The target was a DUF771 domain-containing protein from Staphylococcaceae, and the binder was a nanobody (VHH) of 119 residues.

Target sequence: MQKLTATIPIPENYVMITKVEYEELQKNTLLGKYLTLQGLVELTGKSKPWLDEKLLSHPRRMKDIESFTHFPQSRGDKWAFKEKEMRDYLDKNFLDILRG

Starting nanobody: QWQLVESGGGLVQAGGSLRLSCTASGFTFSDYYMGWYRQTAGNEREWVAFIMRYGGTVYADSVKGRFTISRDNAKNTVYLQMNSLKPEDTAVYYCAAFNFDDDDLDFYWGQGTPVTVSS

Backbone model:
Amino acid sequence: MQKLTATIPIPENYVMITKVEYEELQKNTLLGKYLTLQGLVELTGKSKPWLDEKLLSHPRRMKDIESFTHFPQSRGDKWAFKEKEMRDYLDKNFLDILRG
Amino acid sequence: QWQLVESGGGLVQAGGSLRLSCTASGFTFSDYYMGWYRQTAGNEREWVAFIMRYGGTVYADSVKGRFTISRDNAKNTVYLQMNSLKPEDTAVYYCAAFNFDDDDLDFYWGQGTPVTVSS
């Protein structure tokens, strides 16, 4: 009786991860994470100048987000935003921000 | 070449007021966030206030209600109005300018203007 073995290649559009890795990716969601300014661009689909004018430099909206926004403090520092709080704010306010 | 020049510092009694000015050149002033920082001997510089390109302002808790930052883009100048001054406000005050790009932040400092608040 011969023992059969087979090798199954991973298709080009797929990667193989363990079930544990998949569950960890699902658990590592937005809680406790920070957005960069580029992350905010990707999240909103808006340019950096647009975000500056309509949100980050906006007199009222800046006050809304200041509690979860880190402003650069020195050379080499960067913008950072608490991701969950920013997503929640945008979910509530983005249509109003688009109006101006 | 860029330049930030602070002025208006000096000696003032507690409870008094001073107005600091910072005049910028060598970059497009209206494209930059402007700020004030302060430093006492042996300590890191402490953020005091920012003013955004379109006029939004943010203050450190220690100066809220006493200090007001403003800008005049036509004069390339940022101001810090300091009221109800306390001895703990004694420091060298630095003007700062930074652009919006988070990957390679341009951050410019002035030379500083000393402020002494006596009791």

The site on the target comprised a largely helical stretch from Lys48 to Glu66 and a loop from Phe71 to Trp79. Residues are numbered sequentially along each chain, without an antibody numbering scheme.

None of these nanobodies was made or assayed, and all structures and effects on binding are predictions. Each step introduced one mutation into the template, meaning the best design up to that point. The first template was the starting nanobody, which could not be placed reliably on the target.

## Step 1: L105I

L105I, in CDR3, left predicted binding about the same. Ile105 was modelled against the target's Pro72, with a main-chain hydrogen bond to Gly76. These contacts brought no clear advantage over the starting nanobody, which remained the template.

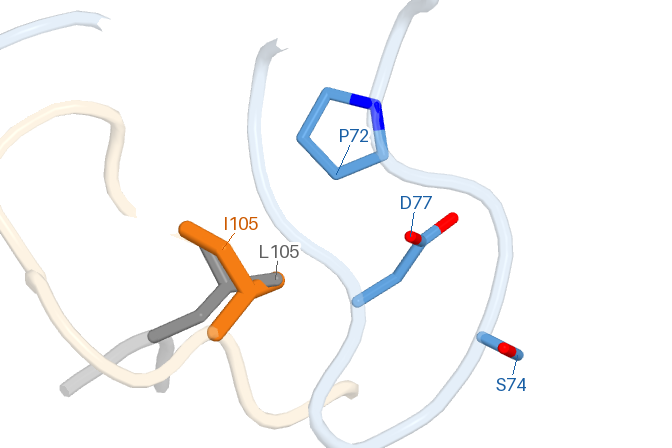
L105I near Pro72, Ser74 and Asp77, with the old side chain in gray, the new one in orange and target residues in blue. Dashes in these pictures mark polar contacts in a single prediction; the discussion ignores those that don't recur across predictions.

## Step 2: F98Q

The CDR3 mutation F98Q was predicted to boost binding greatly, and it was carried forward. Gln98 only grazed the target's Pro72, so direct contact did not explain the gain. Replacing a bulky ring with a polar amide near the base of CDR3 may have let the loop settle into a more suitable shape.

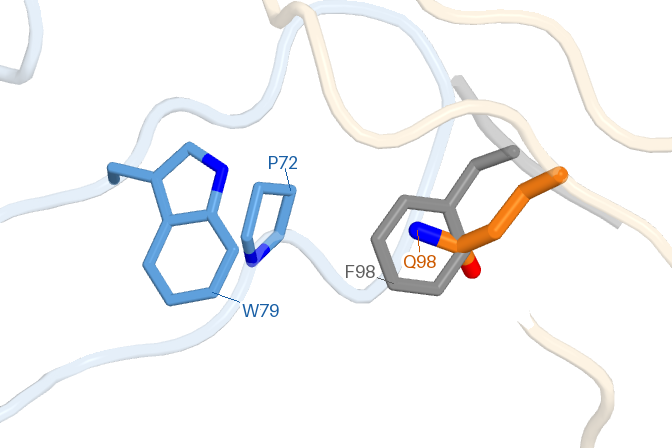
F98Q with the target's Pro72 and Trp79.

## Step 3: F107W

F107W scored about level with the template and was not kept. Phe107, in CDR3, lay against Gln73, Ser74 and Arg75 of the target loop. Tryptophan retained Gln73 and Ser74 but no longer met Arg75, so the larger ring found no additional partner.

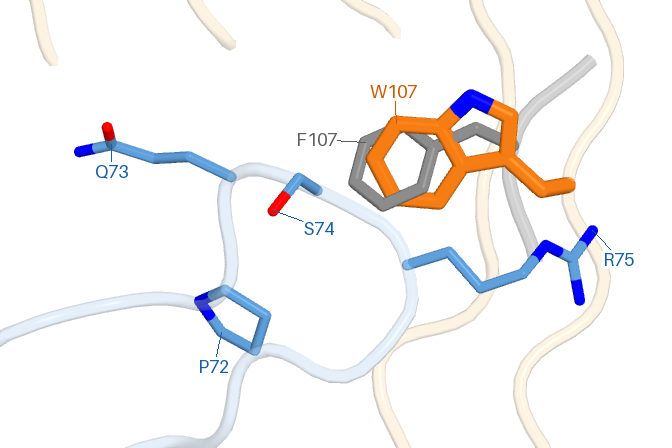
F107W beside target residues Pro72 to Arg75.

## Step 4: T57W

T57W, in CDR2, was computed to be unfavorable. Thr57 had only glancing contact with the target's Met62, Lys63 and Glu66, and tryptophan merely brushed Lys63 and Glu66. The binder's Asp102 gained packing with target Leu37, but its Gly55 lost a main-chain hydrogen bond to target Ser57. The added bulk may have disturbed CDR2 without finding a surface to rest on.

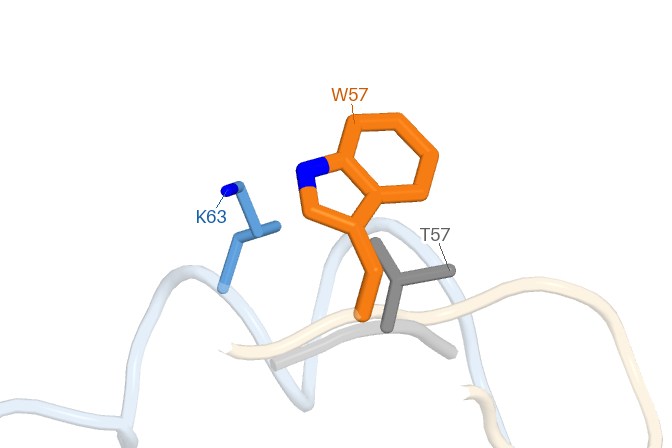
T57W and the target's Lys63.

## Step 5: L105W

With L105W the modelled interaction got stronger, and the template now carried both F98Q and L105W. Leu105 had rested on the target's Pro72. Trp105 reached Trp79 as well and formed a main-chain hydrogen bond with Arg75. A broad, flat indole suits proline and aromatic surfaces, which plausibly explained the gain.

Elsewhere, binder Met52 came against target Trp79, and binder Asp104 formed a main-chain hydrogen bond with target Gly76. In exchange, the binder's Tyr33 lost its hydrogen bond to target Ser57, and its Phe100 lost contact with target Leu37 and Lys48.

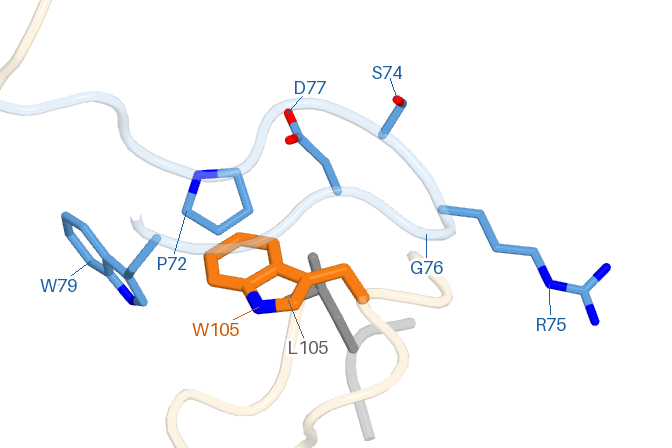
L105W among target loop residues including Pro72, Arg75, Gly76 and Trp79.

## Step 6: W105S

W105S scored below the template. Serine gave up the packing on the target's Pro72 and Trp79 and only skimmed Arg75, probably because it was too short to span the loop. The contacts that binder Met52 and Asp104 had gained with tryptophan also disappeared. New ones, including a hydrogen bond from binder Gln98 to the backbone of target Pro72, did not compensate.

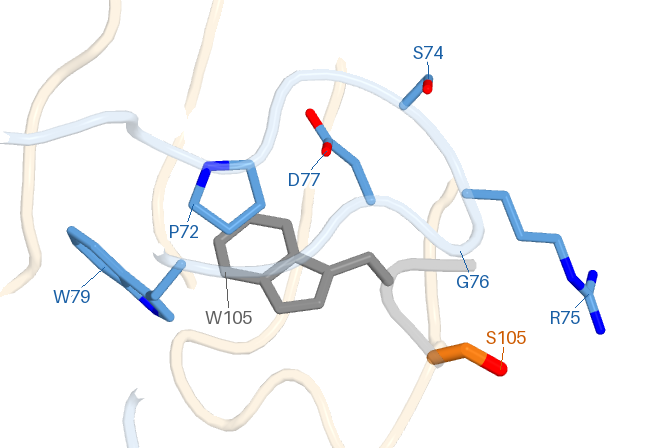
W105S with the target loop, including Pro72, Arg75 and Trp79.

## Step 7: Y54K

In CDR2, Y54K was predicted to diminish binding sharply. Lysine lay against the target's Glu53 and Ser57 just as tyrosine had, but formed no salt bridge with the glutamate. Farther away, binder Asp104 lost its bond to target Gly76, while binder Tyr37 met target Gln73. These shifts hardly accounted for so large a drop. A rigid ring may have covered this helical surface better than a flexible, charged chain.

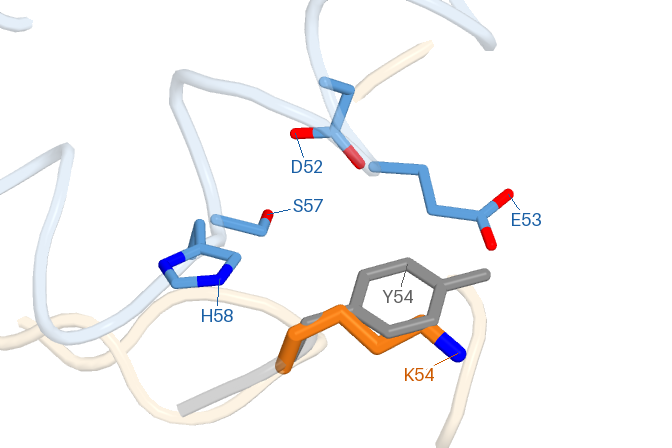
Y54K beside the target's Asp52, Glu53, Ser57 and His58.

## Step 8: W105K

The modelled interaction got much weaker with W105K. Lysine made only marginal contact with the target's Pro72, Arg75 and Asp77, in place of the indole's packing on Pro72 and Trp79. In CDR2, Met52 left target Trp79, and Arg53 and Gly56 lost their backbone hydrogen bonds to target Ser57. A charged group was probably a poor substitute at this nonpolar patch, despite some new hydrogen bonds elsewhere.

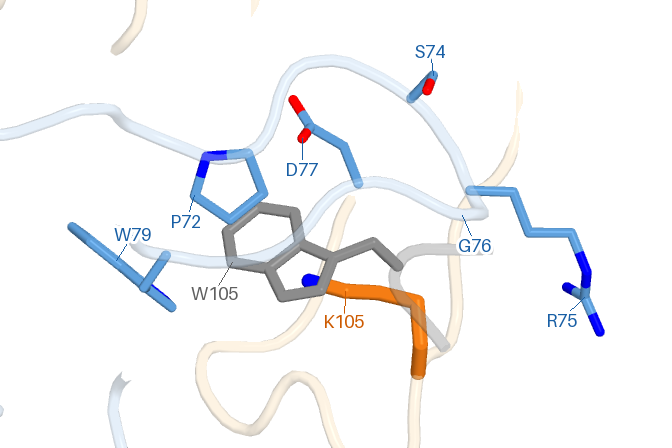
W105K facing target residues including Pro72, Arg75, Asp77 and Trp79.

## Step 9: Y33N

The CDR1 mutation Y33N was computed to be strongly unfavorable. Tyr33 had hydrogen-bonded to the target's Asp52 while packing against both Asp52 and Trp79. Asparagine did neither and only brushed Ser57. Binder Arg53 also lost its backbone bond to target Ser57, and binder Phe100 left target Pro49. The short amide apparently lacked the reach and surface of tyrosine.

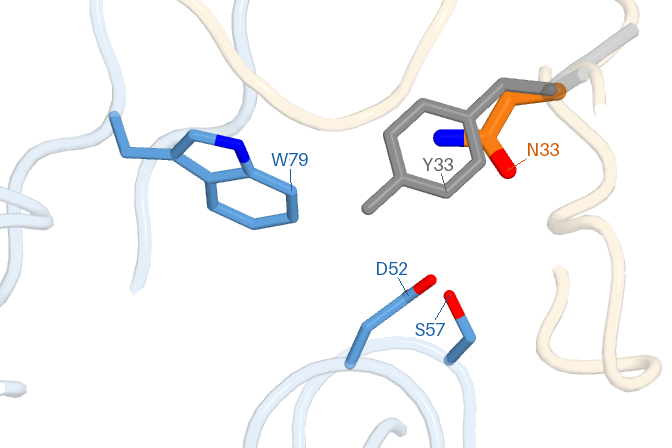
Y33N with the target's Asp52, Ser57 and Trp79.

## Step 10: W105Y

W105Y was predicted to diminish binding, so Trp105 stayed. Tyrosine lay along the target's Ser74 and Arg75 and hydrogen-bonded to their backbone, but it did not pack against Pro72 or Trp79. Binder Met52 and Asp104 again lost their contacts with the target loop. An aromatic ring alone seemed insufficient: of the residues tried here, only tryptophan engaged Pro72 and Trp79 together.

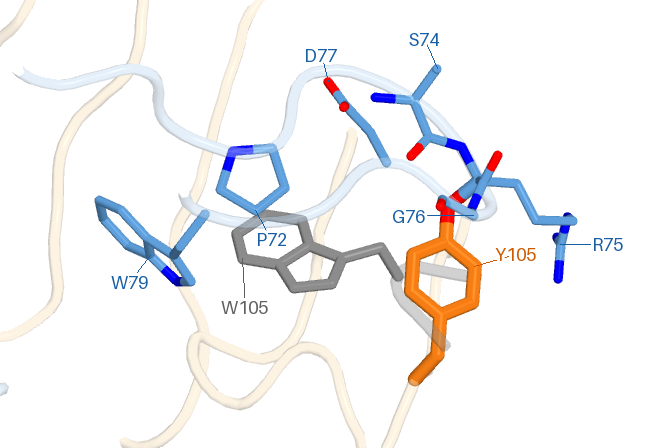
W105Y near target residues including Pro72, Ser74, Arg75 and Trp79.

## Step 11: D103I

D103I, in CDR3, scored far below the template. Asp103 had formed a salt bridge with the target's Lys48, whereas isoleucine made only faint contact with Lys78. The neighboring binder residue Asp104 also lost its bond to target Gly76. Removing the charge pair was the likely main cost, and renewed packing of binder Phe100 on Lys48 did not make up for it.

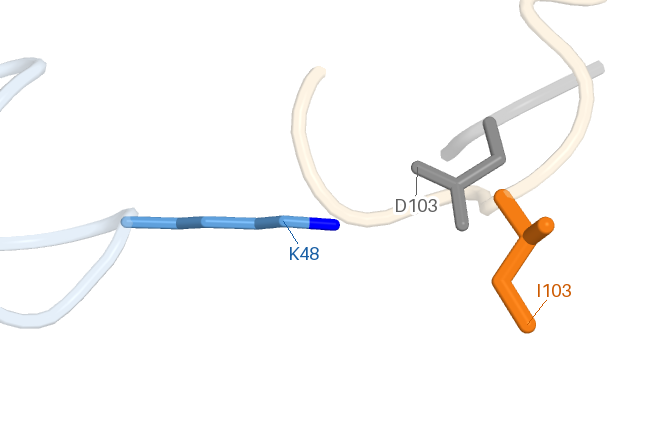
D103I and the target's Lys48.

## Step 12: Y33L

Y33L made the modelled interaction much weaker. The nanobody could no longer be positioned with confidence, so no contacts could be assigned to leucine. With both a small polar and an aliphatic replacement faring badly, the target's Asp52 and Trp79 appeared to favor tyrosine's combination of ring and hydroxyl.

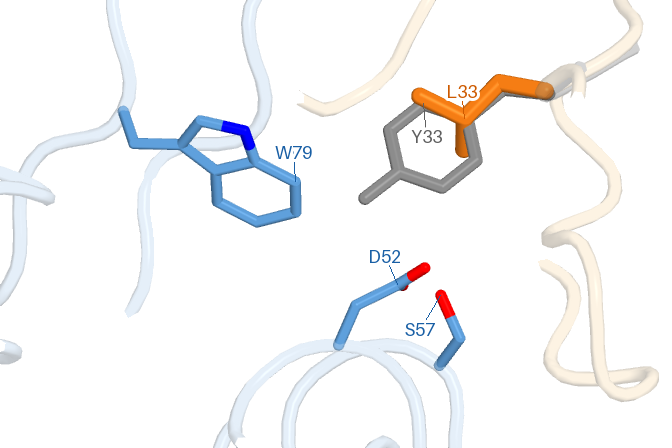
Y33L shown with target residues Asp52, Ser57 and Trp79.

## Step 13: F100L

A large loss of binding was predicted for F100L. Phe100, in CDR3, had rested on Pro49 and Asp52 of the target helix, while the leucine variant had no dependable binding geometry. Leucine is also hydrophobic, which suggested that the ring's size or flat face mattered, although there were no new contacts to confirm this.

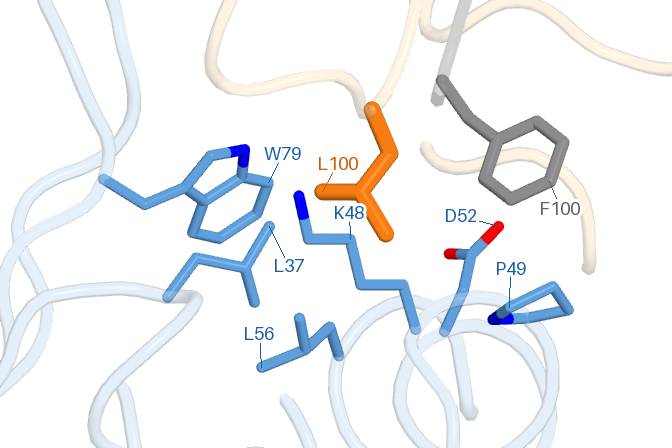
F100L with target residues including Lys48, Pro49, Asp52 and Leu56.

## Step 14: Y59R

Y59R, in CDR2, was computed to be roughly neutral and was not adopted. Tyr59 had no consistent contact with the target, and arginine formed a salt bridge with target Glu66. However, the binder's framework residue Lys64 lost its own bridge to that glutamate, so one charge pair seemed simply to replace another.

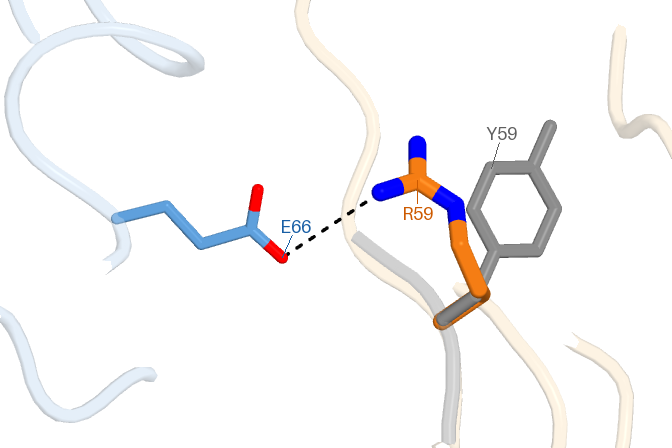
Y59R and the target's Glu66.

## Step 15: Y54E

With Y54E the design scored far below the template. Glutamate kept contact with the target's Ser57 but not with Glu53. Binder Met52, Arg53 and Asp104 lost contacts too, although others appeared at target Pro72 and Gln73. Repulsion from the acidic helix may have contributed, but a positive charge here had also fared badly, so loss of the tyrosine ring was the likelier common cause.

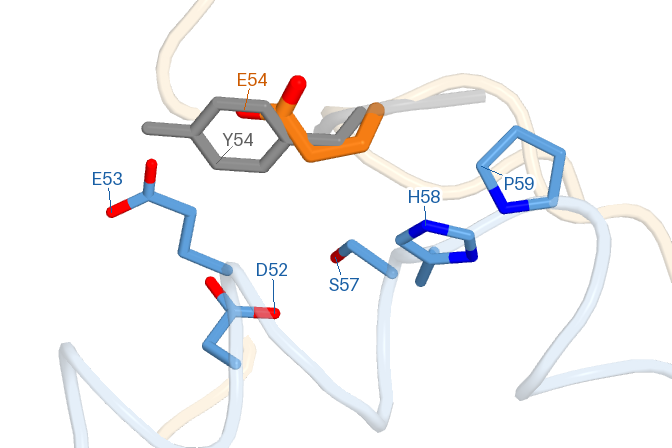
Y54E near target residues including Asp52, Glu53 and Ser57.

## Step 16: F100W

Predicted binding changed little with F100W, and the template was retained. Tryptophan preserved the packing on the target's Pro49 and Asp52 and added Lys48. The main-chain hydrogen bond to target Gly76 passed from binder Asp104 to Trp105. Set beside F100L, this suggested that the position called for an aromatic ring but gained nothing from a larger one.

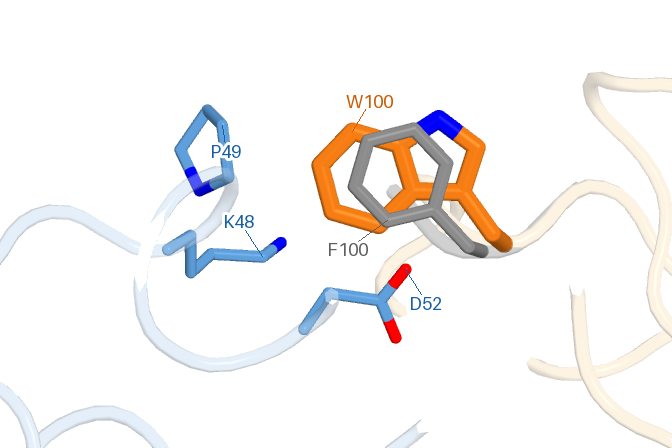
F100W beside the target's Lys48, Pro49 and Asp52.

## Final design

The best design was the one from step 5, carrying F98Q and L105W. It scored far above the starting nanobody, and its interface was predicted with moderate confidence.

Final sequence: QWQLVESGGGLVQAGGSLRLSCTASGFTFSDYYMGWYRQTAGNEREWVAFIMRYGGTVYADSVKGRFTISRDNAKNTVYLQMNSLKPEDTAVYYCAAQNFDDDDWDFYWGQGTPVTVSS

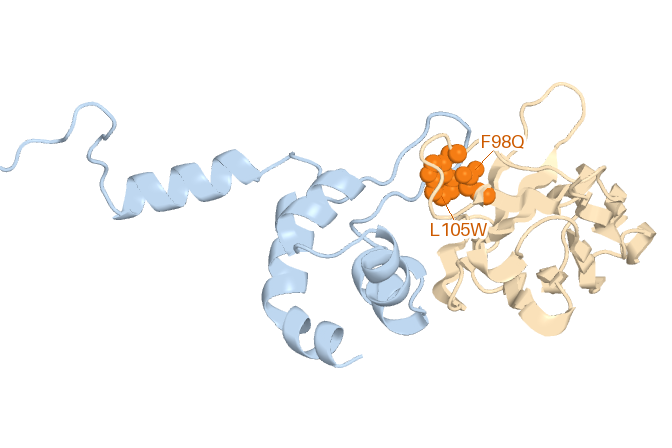
The final complex, with the target in pale blue, the binder in pale orange and the side chains introduced by F98Q and L105W as orange spheres.

## What the target wants from a binder

Against the target loop, the predictions favored tryptophan at binder position 105, spanning Pro72 and Trp79. They also strongly favored glutamine over phenylalanine at 98, possibly through the shape of CDR3. Along the target helix, they favored Tyr33 at Asp52, Tyr54 over Glu53 and Ser57, phenylalanine or tryptophan at 100 over Pro49, and a negative charge at 103 opposite Lys48.

The final model also placed binder Trp47, Phe50 and Val58 around target Phe71, binder Met52 against target Met62 and Trp79, and the CDR2 backbone in hydrogen bonds with target Ser57. The contributions of these contacts were not tested separately.

The predictions argued against replacing the rings at binder positions 33, 54, 100 and 105 with smaller or charged side chains, making 103 hydrophobic, or putting a bulky residue at 57. Larger rings at 100 and 107 offered no computed benefit, and neither did a competing partner for the target's Glu66.